Editing a nanobody against a Polyangium DUF6892 protein

Target, a DUF6892 domain-containing protein from Polyangium: MTTKKAAPKKAADKDESRIVFPDPGLHIAVLGALMEAEAVNQERVEAKLEGIEGDDDTVRLQAAMARLQSIKLDRKKVARLERLDFDGGNEIYMMMEHGAGIYTGGEDDAYSLRSLAGIGALEALETLDLDGHGFFDELRDLRPLEGLAKLTDLTLTGDWTHAASLETLPKLANLDVRLGSVDDPAVLDRLAARGVEVLR

Starting nanobody, numbered sequentially along its chain: QVQLQESGGGLVQAGGSLRLSCAASGSIFSDNIRTWYRQAPGKQREWVATMPFEEGESYASSVEGRFTLSRDNAKNTVYLQMNSLKPEDTAVYYCNLWQLLTFYWGQGTQVTVSS

The two are predicted to dock like this:
Amino acid sequence: MTTKKAAPKKAADKDESRIVFPDPGLHIAVLGALMEAEAVNQERVEAKLEGIEGDDDTVRLQAAMARLQSIKLDRKKVARLERLDFDGGNEIYMMMEHGAGIYTGGEDDAYSLRSLAGIGALEALETLDLDGHGFFDELRDLRPLEGLAKLTDLTLTGDWTHAASLETLPKLANLDVRLGSVDDPAVLDRLAARGVEVLR
Amino acid sequence: QVQLQESGGGLVQAGGSLRLSCAASGSIFSDNIRTWYRQAPGKQREWVATMPFEEGESYASSVEGRFTLSRDNAKNTVYLQMNSLKPEDTAVYYCNLWQLLTFYWGQGTQVTVSS
Repeated sequence: MTTKKAAPKKAADKDESRIVFPDPGLHIAVLGALMEAEAVNQERVEAKLEGIEGDDDTVRLQAAMARLQSIKLDRKKVARLERLDFDGGNEIYMMMEHGAGIYTGGEDDAYSLRSLAGIGALEALETLDLDGHGFFDELRDLRPLEGLAKLTDLTLTGDWTHAASLETLPKLANLDVRLGSVDDPAVLDRLAARGVEVLR
Repeated sequence: QVQLQESGGGLVQAGGSLRLSCAASGSIFSDNIRTWYRQAPGKQREWVATMPFEEGESYASSVEGRFTLSRDNAKNTVYLQMNSLKPEDTAVYYCNLWQLLTFYWGQGTQVTVSS
């Protein structure tokens, strides 16, 4: 009878000024970029990583990544980011590994993104280096890149689908796919004919 | 070892409501992350909503304001309350769980919204 006190509706309390990316690797990379831009307080990130416990490295790394993914990101600050990369030397990875008590030099495959969902929030993005690798069970979809009107430099590592989405990028000037592939290589020829500098 | 069961789908008229459940069983860690995706006939699977470890639910723009996530940790279950449903919400809805650096998928539940 009194089971109606379930969680209240959150529509009035939703925070449209914030975003959480569904891909942990993408979320952590964006968080790291914001921290380096001083748009997120580094001490807040450090506090999230305190007191991580677990029997082995996998348990502790999952805990660290899940805690960082719970940090909601300010959409206005995300929208101003001009560059995003997954360089293992980026401070976010060193902080996360220190908190988790693991040491891979930022090179664990878990840091690679598997989905670009939500990346359209990076409205000012000019340079995107998708230096992903590792063992993925599925091909990664390029369609979320559509609408990144300012993107000029793109590096693709690994295998990607929906290559035609690259043709929608009005300012794309440099495409590096030497360590990657796309599902329709003819798209690369059309981009080159359009004047895109394609490294393959 | 980890299994996900979606439920709560069905046929509903436009403007109606449904509540989907994603129940997880097996060895479930408290820091798991649940995400709803959907796939309409002939379309790519698309993200719908994410329930992170702590507060911070995030929604796709197409469902924001109409869909709400909630959880019952005692049952290892995440719910998706879907209000003001539209025919374009018709899809198979999938639950994803991320824990121990591994993604797990349910088999999906069909939602059909008629005009």

All structures and binding outcomes here are computed predictions, not measurements.

Does W98F, in the binder's CDR3, sacrifice binding strength?

Prediction: Yes, strength is sacrificed relative to the starting design, which remains the template. Phenylalanine offers a smaller aromatic surface than tryptophan, but neither design is placed reliably on the target, so contacts cannot explain the loss.

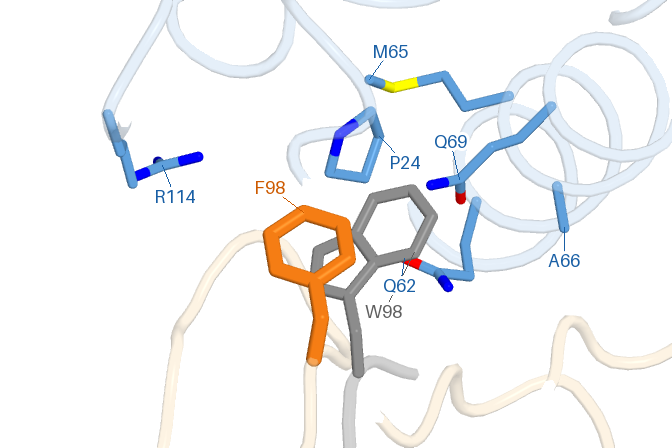
W98F near target P24, Q62, M65 and A66, with the old side chain gray, the new one orange and target residues blue. Each close-up shows one of several predicted models, with close polar atoms joined by dashes; the text counts only contacts that most of the models share.

Is the CDR1 mutant D31S worth synthesizing for tighter binding?

Prediction: No, it probably binds worse. Serine removes a negative charge, but with both placements uncertain, no lost partner can be named.

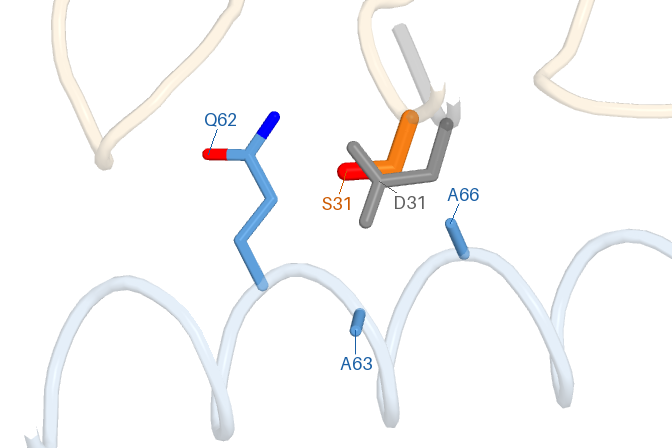
D31S near target Q62, A63 and A66.

How would F53Y, in CDR2, change the binder's engagement with the target?

Prediction: It leaves engagement about the same. The ring gains a hydroxyl, the binding position stays unresolved, and the template keeps F53.

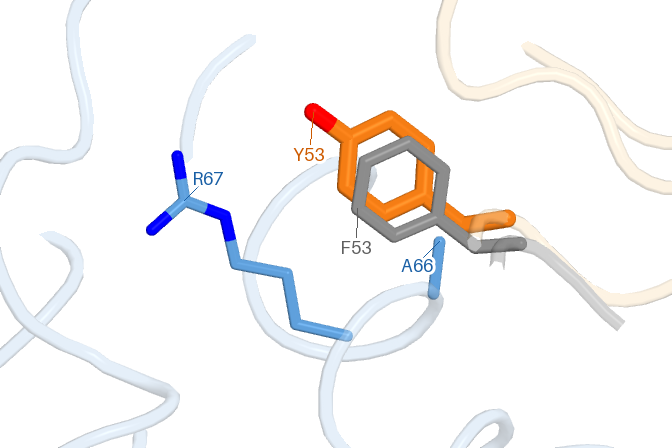
F53Y near target A66 and R67.

Does F103I, in CDR3, cost binding strength?

Prediction: Yes, strength falls. A branched aliphatic side chain replaces a flat ring, with no dependable structure to show why that matters.

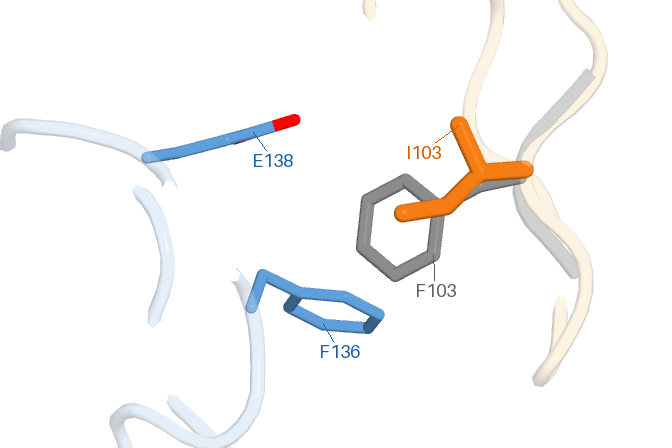
F103I near target F136 and E138, with the old binder laid onto the new pose.

Is the CDR2 mutant T50M worth making for tighter binding?

Prediction: Probably not; binding looks unchanged. The longer methionine rests against target Q69, whereas threonine had no reliable placement, but the contact brings no clear gain. T50 stays.

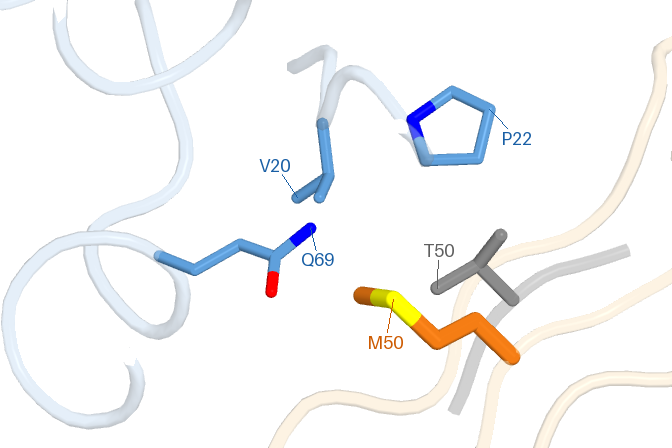
T50M near target V20, P22 and Q69.

How would L100F, in CDR3, affect engagement?

Prediction: It weakens engagement. The side chain stays hydrophobic and grows bulkier, but both complexes are too uncertain to reveal a cause.

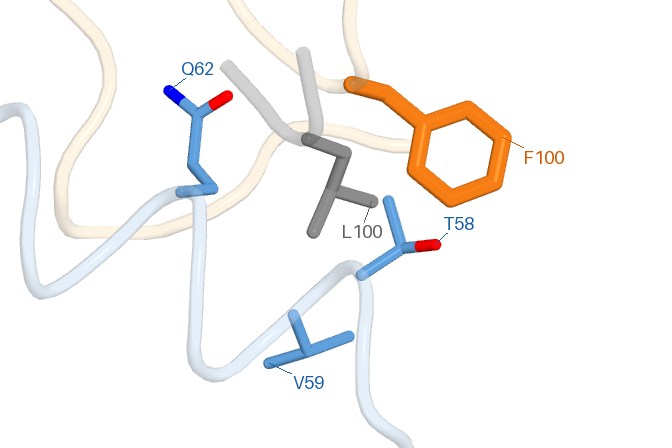
L100F near target T58, V59 and Q62.

Does S58F, in CDR2, sacrifice binding strength?

Prediction: Yes, it does. A large ring replaces a small polar group. Crowding is possible, though neither model is firm enough to show it.

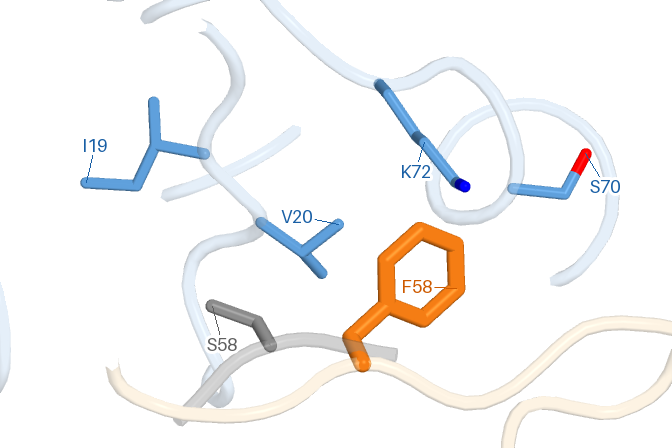
S58F near target I19, V20, S70 and K72.

Is the CDR2 mutant P52T worth synthesizing for tighter binding?

Prediction: Yes, likely worth it. The proline design has no settled position, while threonine lies against target S70. Releasing proline's backbone constraint and adding a hydroxyl may help the loop fit this polar helix surface. This mutant becomes the template.

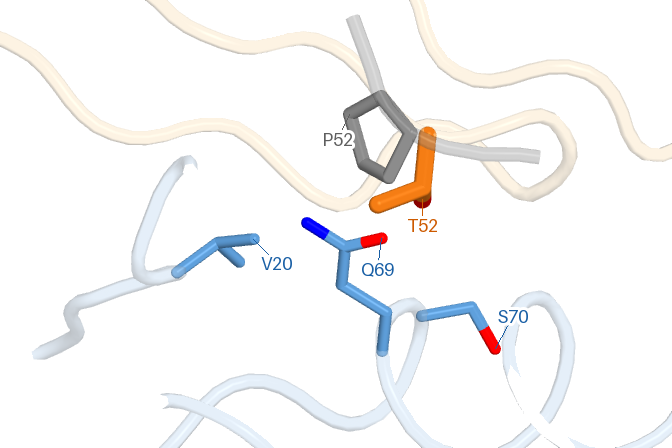
P52T near target V20, Q69 and S70.

How would D31E + E57T, in CDR1 and CDR2, change engagement?

Prediction: They strengthen engagement greatly. Binder D31 only leaned on target A66. E31 forms a salt bridge with target R67, touches A63 and hydrogen-bonds through its backbone to Q62, so glutamate's extra reach plausibly helps.

Binder E57 grazed target K14, V20 and K72, whereas T57 meets A12 and hydrogen-bonds to the D13 backbone. Binder F29 and L100 also gain contact with target Q62. Neither edit can be credited alone, and both enter the template.

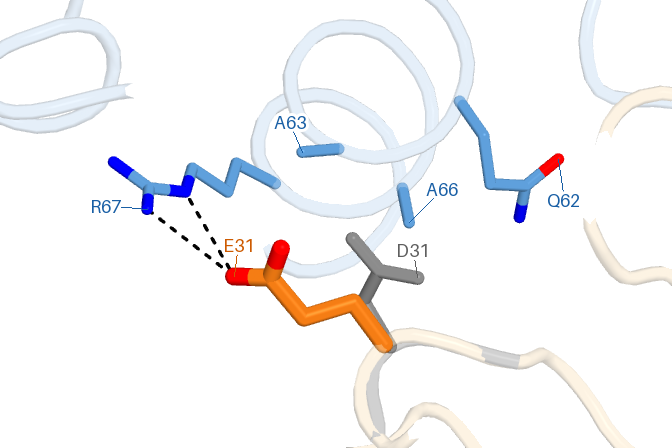
D31E near target Q62, A63, A66 and R67.

Does S58G, in CDR2, give up binding strength?

Prediction: Yes, strength drops. Binder S58 sits against target I19 and V20 and hydrogen-bonds to the V20 backbone. Glycine only brushes V20, and the missing bond is a likely cost in this template, which keeps serine.

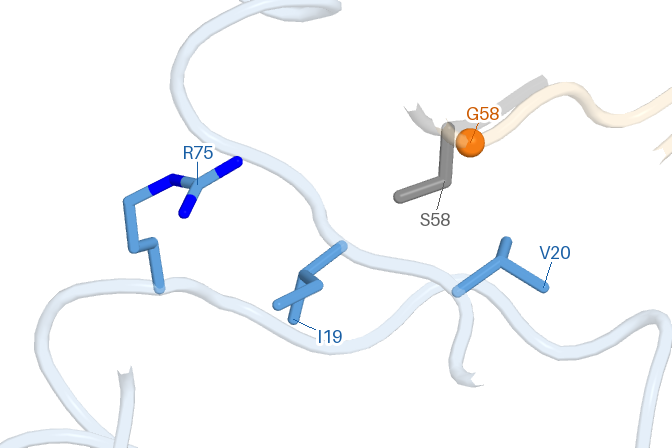
S58G near target I19, V20 and R75.

Is the CDR2 mutant E55G worth making for tighter binding?

Prediction: Yes, it probably binds better. Binder E55 shared a backbone-to-backbone hydrogen bond with target D13. G55 holds no lasting contact, but binder F53 now reaches target S70. Glycine may let the loop settle better, or remove an unhelpful charge near an acidic stretch. The template takes G55.

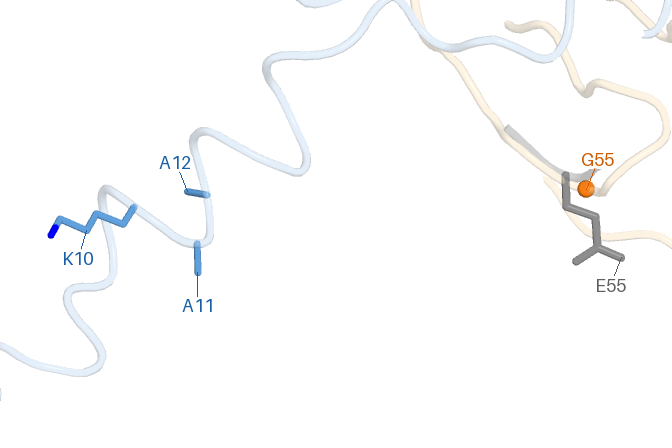
E55G near target K10, A11 and A12.

How would I33T + G56A + S58G + F103Y, spread over all three CDRs, change engagement?

Prediction: They strengthen engagement. Binder T33 keeps isoleucine's contact with target Q69 and adds a hydrogen bond to it. Binder A56 nestles against target S70 and K72, where glycine had no steady partner. Binder G58 again gives up the I19 contact and the V20 backbone bond, and Y103 retains target R114 but loses P24.

Elsewhere, the binder's framework Q44 trades target R143 for a hydrogen bond with H162, and binder T50 meets target P22. Binder T52 leaves target V20, and binder F53 leaves S70. S58G was unfavorable alone, so the other edits may outweigh it or change its setting. No single edit can claim the gain, and all four join the template.

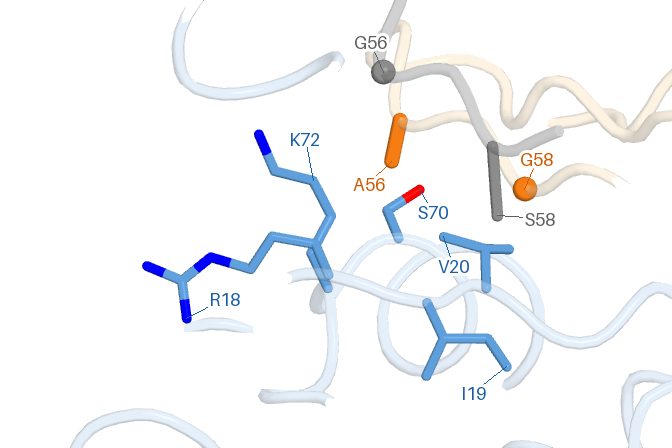
S58G and G56A near target R18, I19, V20, S70 and K72.

Does T52D, in CDR2, sacrifice binding strength?

Prediction: Yes, a great deal. Binder T52 touches target Q69 and S70 and hydrogen-bonds to S70. Aspartate keeps only the S70 contact, without the bond. Binder T33 also loses its close fit to target Q69, A56 leaves target S70, and Q44 loses its bond to target H162. The site seems to suit a neutral hydroxyl better than a carboxylate.

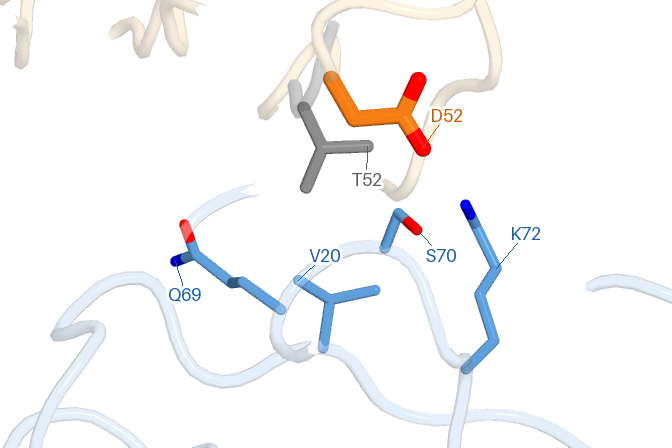
T52D near target V20, Q69, S70 and K72.

Is the CDR2 mutant G58Y worth synthesizing for tighter binding?

Prediction: No, it probably binds far worse. Binder G58 just skims target V20, and with tyrosine the binder can no longer be placed reliably. Together with S58F, this suggests too little room for a ring.

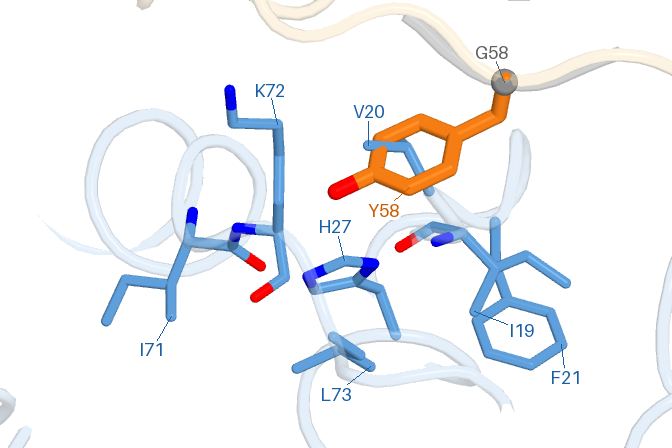
G58Y near target I19, V20, F21 and K72, with the mutant laid onto the earlier design's pose.

How would F53Y + W98Y, in CDR2 and CDR3, change engagement?

Prediction: They weaken engagement sharply. Either ring at binder position 53 lies against target A66 and R67. Binder W98 spans target P24, Q62, M65 and A66, while Y98 keeps only P24 of these and turns to hydrogen-bond with R114.

Binder E31 loses its salt bridge to target R67, and binder T33 and L101 loosen from target Q69 and Q62, respectively. W98Y is the likelier cause, although the earlier neutral result for F53Y comes from an uncertain complex.

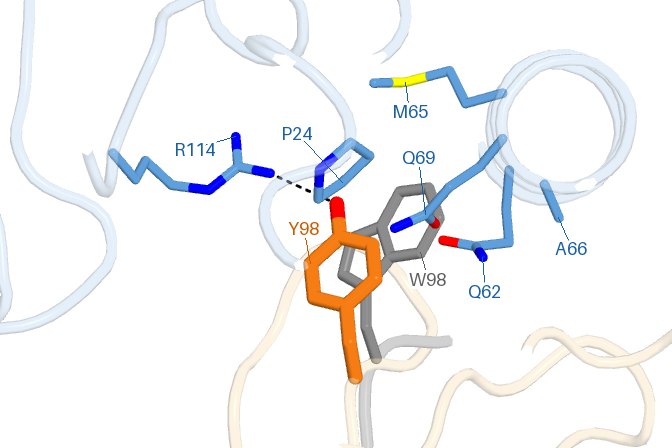
W98Y near target P24, Q62, M65, A66 and R114.

Does W98N, in CDR3, cost binding strength?

Prediction: Yes, the loss is large. Small, polar asparagine merely grazes target P24 and Q62 and abandons M65 and A66. Binder L101 slips off target L61 and Q62, and binder T33 loosens from Q69, suggesting that tryptophan also steadies its neighbors.

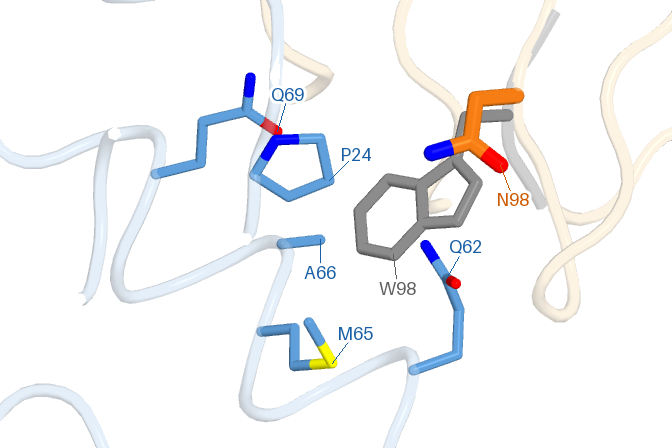
W98N near target P24, Q62, M65 and A66.

Is the CDR3 mutant W98M worth making for tighter binding?

Prediction: No, it probably binds far worse. Methionine keeps only target P24. Binder E31 loses its salt bridge to target R67, while binder T33 and L101 loosen from target Q69 and L61, respectively. Hydrophobicity alone seems insufficient: every replacement tried lacks tryptophan's broad double ring, and every one is predicted to bind worse.

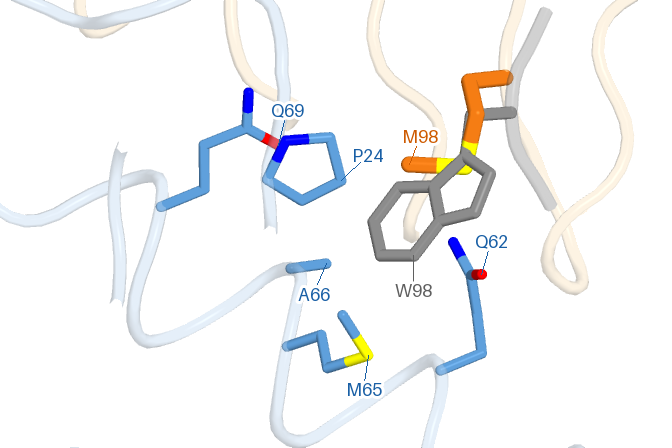
W98M near target P24, Q62, M65 and A66.

The best design is the standing template, D31E + I33T + P52T + E55G + G56A + E57T + S58G + F103Y. It has a confidently modelled interface and is predicted to bind far better than the start.

Final sequence: QVQLQESGGGLVQAGGSLRLSCAASGSIFSENTRTWYRQAPGKQREWVATMTFEGATGYASSVEGRFTLSRDNAKNTVYLQMNSLKPEDTAVYYCNLWQLLTYYWGQGTQVTVSS

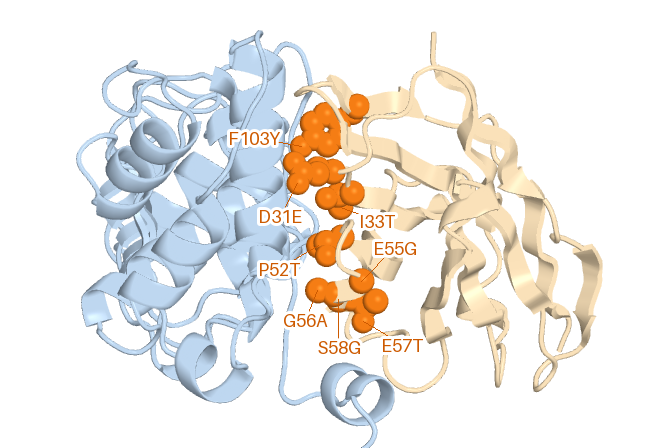
The final complex, with the target pale blue, the binder pale orange and side chains that differ from the start as orange spheres.

The predictions favor a binder that covers the target helix from T58 to S70. Tryptophan at binder position 98 has the strongest support, bridging target P24 to Q62, M65 and A66. Hydrophobic binder residues F29, F53, L100 and L101 line the same helix, while the backbones of E31, L100 and L101 hydrogen-bond to target Q62.

Along the helix's polar side, the predictions favor threonine at binder position 52 for target S70. Glutamate at 31 for target R67, threonine at 33 for target Q69 and alanine at 56 for target S70 and K72 also fit, though each is tested only in combination. At the edges, binder E54 and E64 form salt bridges with target K48 and R75, and binder Q44 hydrogen-bonds to target T161 and H162, but no edit tests these residues.

The predictions favor a small residue at binder position 58, glycine over glutamate at 55 and, less certainly, an aromatic ring at 103 beside target R114. They disfavor replacing W98, putting aspartate or proline at 52 and placing a ring at 58, with weaker evidence against serine at 31 and phenylalanine at 100.